The surface this antibody covers has two parts: a loop rich in acidic side chains, and beside it a greasier patch of helix. Both belong to a terminase from a viral metagenome, in a sequence that may be only one domain of the protein. Terminases are best known for helping viruses package their DNA. Every structure and every binding effect described here comes from computation, not from an experiment.

The target sequence is: MPKVNNGQVIMAKEAVQGLANRRDIPAKYHVALLRWTRKFIDELAAVQDARNSIILKYAGEEGTTVNVDDEHYKDCLKEVSDLMLEESKLDEELVKIPGTVTKDGAEQDIFIDGADLLMLEPFIEIIEG

The starting antibody, heavy-chain variable domain then light-chain variable domain, is: VH: QVQLVQSGAEVKKPGASVKVSCKASGYTFTKHSLHWVRQAPGQGLEWMGYIYAKKGTTEYNQKFKDRVTMTRDTSTSTVYMELSSLRSEDTAVYYCARLGVDDNGLAYWGQGTLVTVSS VL: DVVMTQSPLSLPVTLGQPASISCRSSQSLSNIVLDMDLHWFQQRPGQSPRRLIYKASNRDSGVPDRFSGSGSGTDFTLKISRVEAEDVGVYYCSQFVEVPLTFGGGTKVEIK

Backbone model:
């Protein structure tokens, strides 16, 4: 079981959505991906809610954020950072994604943007088709 | 409506000091910091620092920390920026500005104060 | 210090045509408390700066919808979909993820 923290969940949001929306992943892998994506989205929302609760605690009754010139900024940042370093409750095995697929009788590579792959690395395993 | 009204233009000799005021209205003065930004003629914007109105605590850009002093008067909702040992390179428009409530950008700006340093 | 690099320095534009201004930071402006800490300002000739965009993509109140901001991390763009005569001025980006607050060098927009 890979250990991922809440920060990795937050950073992977766009890459996960992009992966889930691909049209070149065979159905047998895509179904598992979509089921995992649903759990990821639920955990992402929970982490975002926890972060927002911390920020609102320090922002007080007038604001919804804590600016760098606020006397509470460093304390807020530390508490949010500690939340990001906590182990995620997303307790799932790596999602298996084929590195190649067969289309029209020929093997073709699946292409993932390097920036997206960096964000997805804690969550996926590239396998042979 | 947040307003920041600054003192008038100044002409100074090299080696002198200048003190620019910024009177705030339209918000709770002691809940915010006021920043100072300067702009030399034909040049860009340069951040000088801020003062937290409630406590009078300051954060200065290291470039200016030996020559700049910021103070405030909570009874008049006014912040002051004093720059000492003036040089011709200090000729600029000096702005006070405040961050937005829900963001970290300078949302509100004073009208600017031209300080001219010439012999 | 976070270095903010704008391009181009000068941008002559025909009325009614689009304009695009780039701002690049020396480090990521993503902040887990402040979101994307990149802001855009307009300074018309003889006036104080006016904030247009905060947190990379949010228009300030009263800013026309022809202005839009985009980007993340270290690369940001301000776009004017159709330039009007009142858009002449100098545009700056800024960050405040850490002290000191820094601005880009500015982009002068002119009608040609």
């Amino acid at each position: 079981m890979p250990k991922v923290n809440n920060g990795q969940v937050i950073m992977a949001k766009e890459a996960v959505q992009g992966l889930a929306n691909r049209r070149d992943i065979p159905a047998k892998y895509h179904v598992a991906l979509l089921r995992w994506t649903r759990k990821f989205i639920d955990e992402l929302a929970a982490v975002q809610d926890a972060r927002n609760s911390i920020i609102l605690k320090y922002a007080g009754e007038e604001g919804t954020t804590v600016n760098v010139d606020d006397e509470h900024y460093k304390d807020c940042l530390k508490e949010v950072s500690d939340l990001m370093l906590e182990e995620s409750k997303l307790d799932e095995e790596l999602v298996k994604i084929p590195g190649t697929v067969t289309k029209d009788g020929a093997e073709q590579d699946i292409f993932i943007d390097g920036a997206d792959l960096l964000m997805l690395e804690p969550f996926i395993e590239i396998i042979e088709g | 409506q947040v307003q920041l009204v600054q003192s008038g233009a100044e002409v100074k000799k090299p080696g002198a000091s200048v003190k620019v005021s910024c009177k705030a209205s339209g918000y709770t003065f002691t809940k915010h910091s006021l920043h100072w930004v300067r702009q030399a003629p034909g040049q860009g914007l340069e951040w000088m620092g801020y003062i937290y109105a409630k406590k009078g605590t300051t954060e200065y850009n290291q470039k200016f920390k030996d020559r700049v002093t910021m103070t405030r008067d909570t009874s008049t909702s006014t912040v002051y920026m004093e720059l000492s040992s003036l040089r011709s390179e200090d000729t600029a428009v000096y702005y006070c500005a405040r961050l937005g409530v829900d963001d970290n950008g300078l949302a509100y700006w004073g009208q600017g104060t031209l300080v001219t340093v010439s012999s | 210090d976070v270095v903010m690099t704008q391009s181009p320095l000068s941008l002559p534009v025909t009325l009614g045509q689009p304009a695009s201004i780039s701002c690049r930071s020396s480090q990521s402006l993503s902040n887990i408390v402040l979101d994307m800490d990149l802001h855009w300002f307009q300074q018309r000739p003889g006036q104080s700066p006016r904030r247009l965009i905060y947190k990379a993509s949010n228009r300030d109140s009263g800013v026309p919808d022809r202005f839009s901001g985009s980007g993340s991390g270290t690369d940001f763009t301000l776009k004017i979909s159709r330039v009007e005569a009142e858009d002449v001025g100098v545009y700056y980006c800024s960050q405040f993820v850490e002290v000191p607050l820094t601005f880009g060098g500015g982009t002068k927009v002119e009608i040609k």

Residues are numbered sequentially along each chain. In the starting model, the heavy chain covers the target's loop from E62 to E71. Heavy-chain K31 and K55 form salt bridges with target E62 and E71, while the third heavy-chain CDR lies along target G63 to D69. The light chain sits mostly on the helices, with I32, V33 and L34 against target residues such as Y73, L77 and V80. Light-chain F96 reaches target V68.

### Heavy-chain S33I and light-chain V97I

Heavy-chain S33, in the first CDR, packs against target D69. Light-chain V97, in the third CDR, only brushes target V68 and Y73. Is the effect of making S33I and V97I together on affinity positive, negative, or null?

Negative, and by a large margin, in the model's prediction. The best design so far remains the starting one. The variant's pose is too uncertain to read new contacts. Isoleucine is bulkier than serine and may crowd the spot beside D69, but the pair cannot be separated.

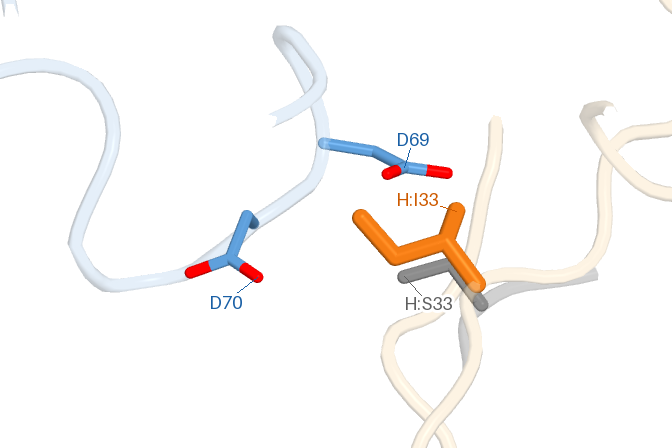
Heavy-chain S33I laid onto the earlier design's pose, with the old side chain in gray, the new one in orange, and target D69 and D70 in blue. These views use one predicted model apiece and draw its polar contacts as dashes; the text goes by what most predictions agree on, which may be fewer bonds.

### Heavy-chain Y50R and D103K

Heavy-chain Y50, in the second CDR, packs on target D69. Heavy-chain D103, in the third, uses its backbone to hydrogen-bond target N67. Would Y50R plus D103K leave the antibody binding the target any differently from the best design so far?

Yes, far more weakly, according to the prediction, so neither mutation is kept. Two new positive charges near an acidic loop might sound helpful, yet no reliable pose emerges. Losing tyrosine's broad aromatic ring is one possible reason, though the two mutations are not tested apart here.

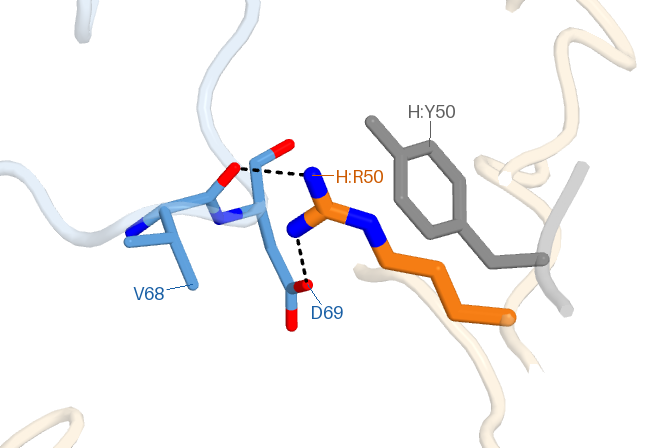
Heavy-chain Y50R near target V68 and D69.

### Heavy-chain D103Q

Now D103 changes alone, to glutamine. The original residue's contact is that backbone hydrogen bond to target N67. Would you be able to tell whether D103Q damages the interface?

It likely does not; the prediction is better binding, and D103Q is carried forward. The backbone bond to N67 survives, and neighboring heavy-chain D102 gains packing on target G63 and T64 and a hydrogen bond to the backbone of T65. Removing a negative charge from a loop that faces an acidic surface probably helps.

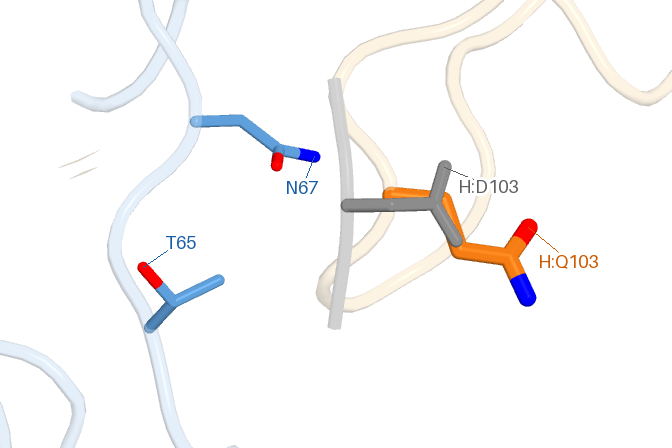
Heavy-chain D103Q near target T65 and N67.

### Heavy-chain K31N and light-chain D35G

Heavy-chain K31 holds target E62 through a salt bridge. Light-chain D35, in the first CDR, has no steady contact with the target. Is the effect of K31N with D35G on affinity positive, negative, or null?

Positive, by prediction, and both mutations join the best design so far. N31 replaces the salt bridge with a hydrogen bond to E62, and heavy-chain H32 now hydrogen-bonds E62 too. Two polar contacts may make up for the lost charge pairing. G35 still touches nothing steadily, and its share of the gain is unknown.

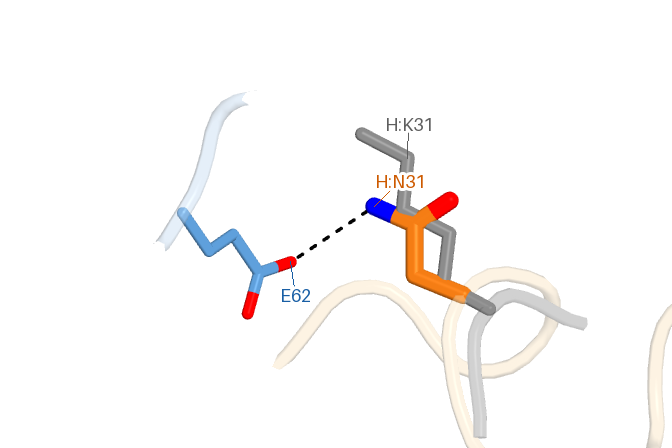
Heavy-chain K31N near target E62.

### Light-chain F96L

Light-chain F96, in the third CDR, packs on target V68. Would F96L leave the antibody binding any differently from the best design so far?

Yes, more weakly, the model predicts, and F96 stays. L96 scarcely reaches V68, and heavy-chain Q103 loses its backbone bond to target N67. Leucine is greasy too, but smaller and without an aromatic ring, so it probably covers V68 less well.

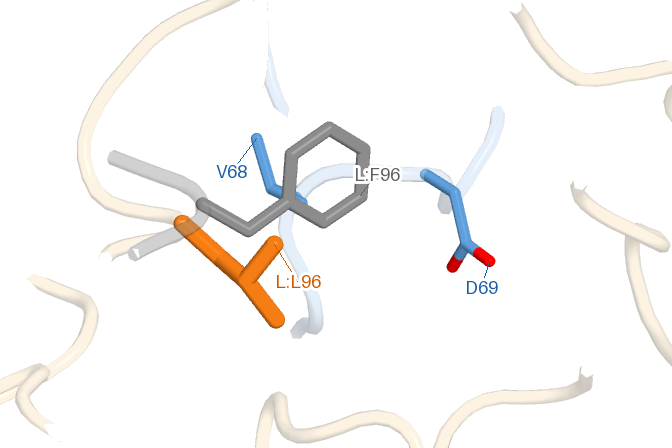
Light-chain F96L near target V68 and D69.

### Heavy-chain D102E

Heavy-chain D102 packs on target G63, T64 and T65, and its side chain hydrogen-bonds T64 and the backbones of T64 and T65. D102E keeps the charge and lengthens the side chain. Does it damage the interface?

Yes, binding likely suffers, and D102 is retained. E102 keeps most of these contacts but loses the bond to T65's backbone. Heavy-chain Q103 also loses its bond to N67, and light-chain L34 its packing on V68. The extra length probably fits this stretch less neatly.

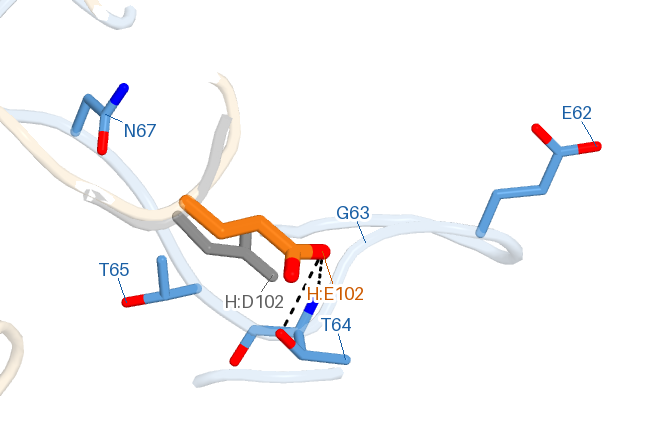
Heavy-chain D102E near target E62, G63, T64, T65 and N67.

### Heavy-chain L99N

Heavy-chain L99, in the third CDR, packs on target N67 and D69. Is the effect of L99N on affinity positive, negative, or null?

Negative, in the prediction, so L99 stays. N99 keeps the packing and even adds a hydrogen bond to D69, while light-chain L34 shifts its packing from V68 to N67. The new bond evidently doesn't pay for the change; giving up leucine's greasy surface may be the cost.

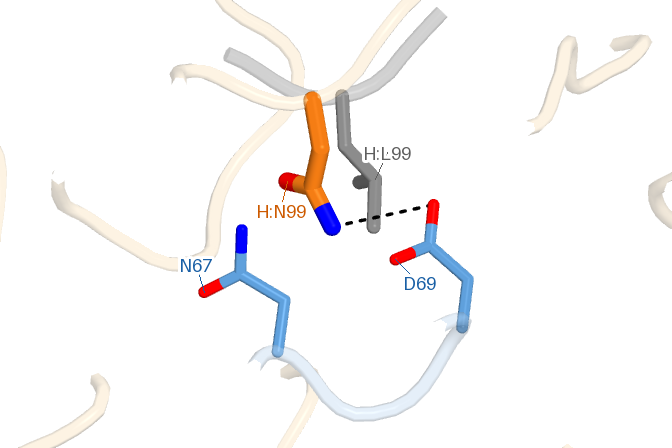
Heavy-chain L99N near target N67 and D69.

### Heavy-chain Y52I and light-chain V99P

Heavy-chain Y52, in the second CDR, packs on target E71 and hydrogen-bonds it. Light-chain V99 has no steady target contact. Would Y52I with V99P leave the antibody binding any differently?

Yes, more weakly, by prediction, and neither mutation is kept. I52 still packs on E71 but cannot hydrogen-bond through its side chain. P99 picks up packing on V68, and heavy-chain K55 packs on E71. The lost bond may matter, but the pair leaves the blame unassigned.

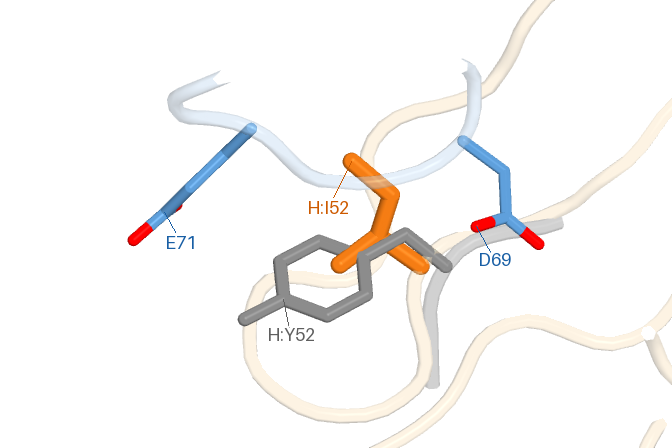
Heavy-chain Y52I near target D69 and E71.

### Heavy-chain H32T and S33H

Heavy-chain H32 hydrogen-bonds target E62. Its neighbor S33 packs on target D69 and hydrogen-bonds that residue's backbone. Do H32T and S33H together damage the interface?

Yes, binding likely suffers badly, and the best design so far is unchanged. No trustworthy pose shows where the new side chains go. Histidine is much larger than serine, so crowding at 33 is again a reasonable suspicion, but H32T could also contribute.

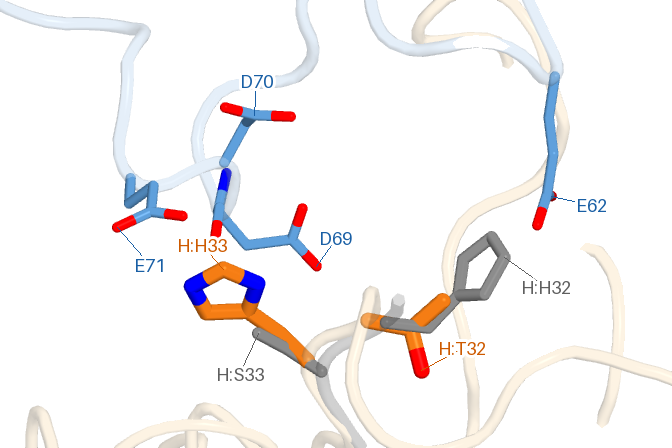
Heavy-chain H32T and S33H laid onto the earlier design's pose, near target E62, D69, D70 and E71.

### Heavy-chain N31T and Y50H

Heavy-chain N31 hydrogen-bonds target E62, and Y50 packs on target D69. Is the effect of N31T with Y50H on affinity positive, negative, or null?

Negative, and heavily so, in the model's prediction; both original residues stay. The pose is again too unsure to show new contacts. Histidine's ring is smaller than tyrosine's and may cover D69 less well, though N31T cannot be ruled out as a cause.

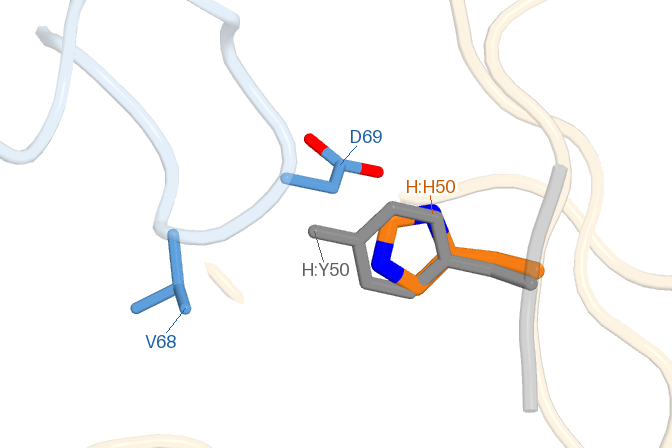
Heavy-chain Y50H near target V68 and D69.

### Heavy-chain D102N

Back to heavy-chain D102, with its packing on target G63, T64 and T65 and its hydrogen bonds to T64 and to the backbones of T64 and T65. D102N keeps the size but drops the charge. Would it leave the antibody binding any differently?

Yes, far more weakly, by prediction, and D102 stays. N102 keeps all those hydrogen bonds, losing only the packing on G63. The larger change is next door: heavy-chain N104 loses its contacts with N67 and its bond to V68's backbone. The missing negative charge may be what unsettles the loop.

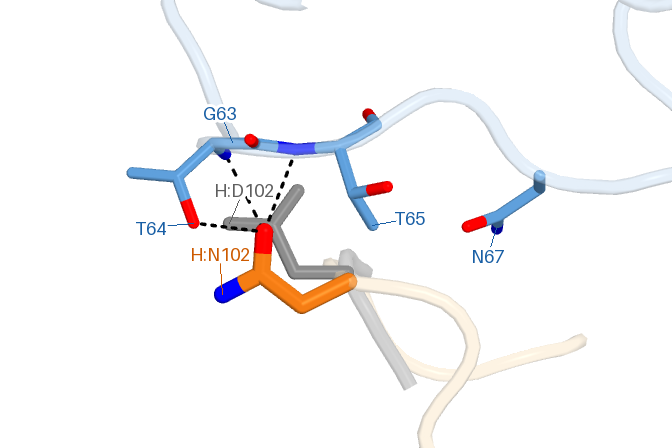
Heavy-chain D102N near target G63, T64, T65 and N67.

### Light-chain F96T

Light-chain F96, packed on target V68, now becomes threonine. Does F96T damage the interface?

Yes, binding likely suffers, and F96 is kept. T96 hardly meets V68, and heavy-chain Y52 loses its contacts with E71. A new backbone hydrogen bond from light-chain V97 to Y73 does not make up for this. Threonine is small and partly polar, probably a poor stand-in for a large aromatic ring.

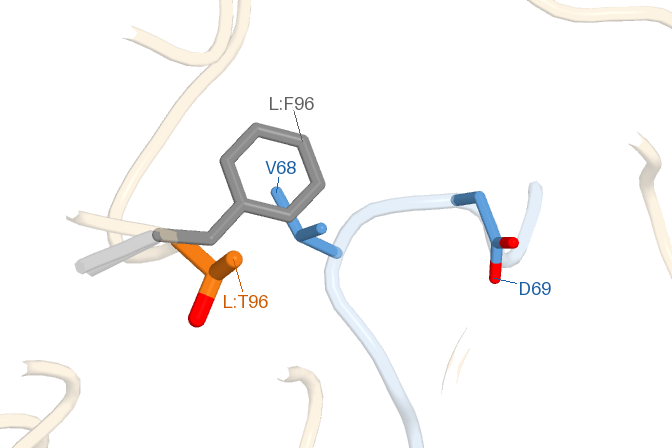
Light-chain F96T near target V68 and D69.

### Heavy-chain D102I and light-chain V97I

Heavy-chain D102 has the same packing and hydrogen bonds as before, and light-chain V97 lightly touches target V68 and Y73. Is the effect of D102I with V97I on affinity positive, negative, or null?

Negative, by a wide margin, in the prediction, so both mutations are dropped. I102 only grazes T64 and T65, while I97 gains a backbone hydrogen bond to Y73. Isoleucine's side chain cannot hydrogen-bond, which probably costs much at 102, although V97I shares the variant.

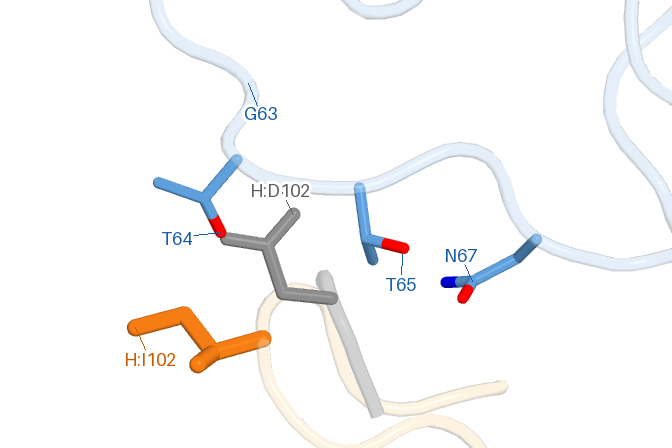
Heavy-chain D102I near target G63, T64, T65 and N67.

### Light-chain N31V

Light-chain N31, in the first CDR, hydrogen-bonds target Y73. Would N31V leave the antibody binding any differently from the best design so far?

Yes, far more weakly, the model predicts, and N31 stays. V31 makes only slight contact with Y73 and L77, and heavy-chain H32 loses its bond to E62. Valine's side chain cannot hydrogen-bond, so the lost link to Y73 is a likely cause.

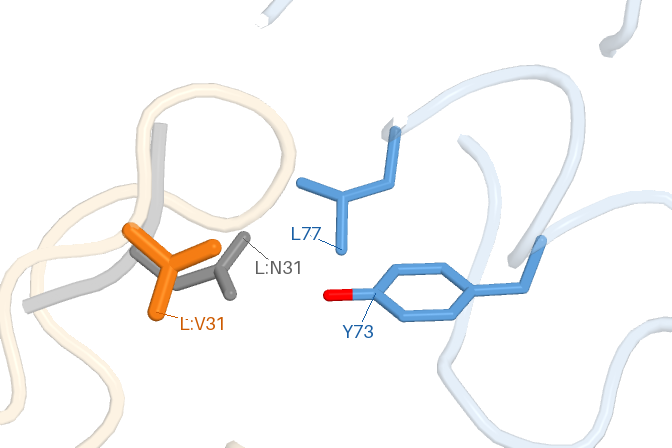
Light-chain N31V near target Y73 and L77.

### Heavy-chain S33A and Y52I

Heavy-chain S33 packs on target D69 and hydrogen-bonds its backbone; Y52 packs on target E71 and hydrogen-bonds it. Do S33A and Y52I together damage the interface?

No, binding likely holds at about the same level, and with no gain the best design so far stays as it is. A33 and I52 keep the packing but lose both hydrogen bonds. The contacts alone don't explain why that costs so little.

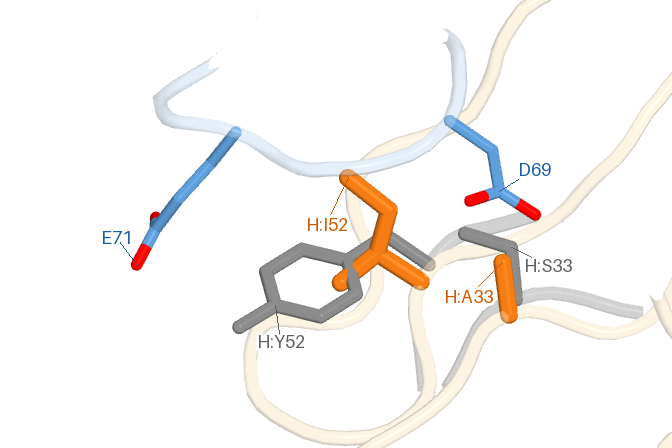
Heavy-chain S33A and Y52I near target D69 and E71.

### What this target wants from a binder

The best design overall carries heavy-chain K31N and D103Q and light-chain D35G, and it is predicted to bind far better than the start: VH: QVQLVQSGAEVKKPGASVKVSCKASGYTFTNHSLHWVRQAPGQGLEWMGYIYAKKGTTEYNQKFKDRVTMTRDTSTSTVYMELSSLRSEDTAVYYCARLGVDQNGLAYWGQGTLVTVSS VL: DVVMTQSPLSLPVTLGQPASISCRSSQSLSNIVLGMDLHWFQQRPGQSPRRLIYKASNRDSGVPDRFSGSGSGTDFTLKISRVEAEDVGVYYCSQFVEVPLTFGGGTKVEIK

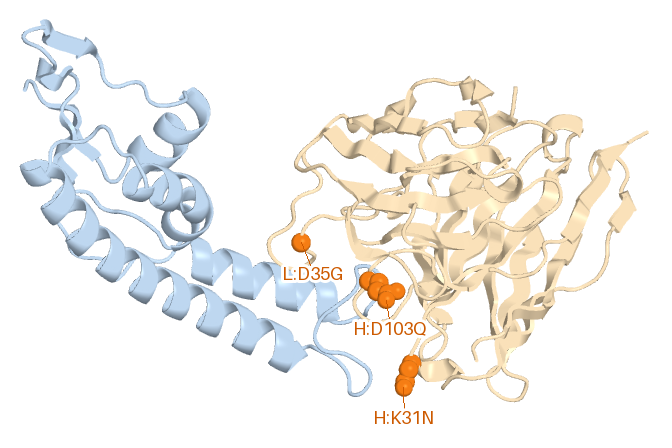
The whole final complex, with the target in pale blue, the antibody in pale orange, and the side chains that differ from the start as orange spheres.

The predictions favor a polar heavy-chain grip on the target's acidic loop and a greasy light-chain cover over its helices. Heavy-chain 102 is the clearest case: aspartate does better than glutamate, asparagine or, in a paired variant, isoleucine, so keep it short and negatively charged. Heavy-chain 99 favors leucine over asparagine. At 103, glutamine improves on aspartate.

On the light chain, keep asparagine at 31 for target Y73 and a large aromatic at 96 for V68. I32, V33 and L34 supply the greasy contacts, though no variant tests them.

Other lessons are less certain because mutations came together. Heavy-chain 33 seems to want a small side chain, and 50 a tyrosine. Asparagine at 31 looks suitable opposite E62, and position 52 may tolerate isoleucine. Avoid assuming that added positive charge, or one extra hydrogen bond, will win on an acidic surface.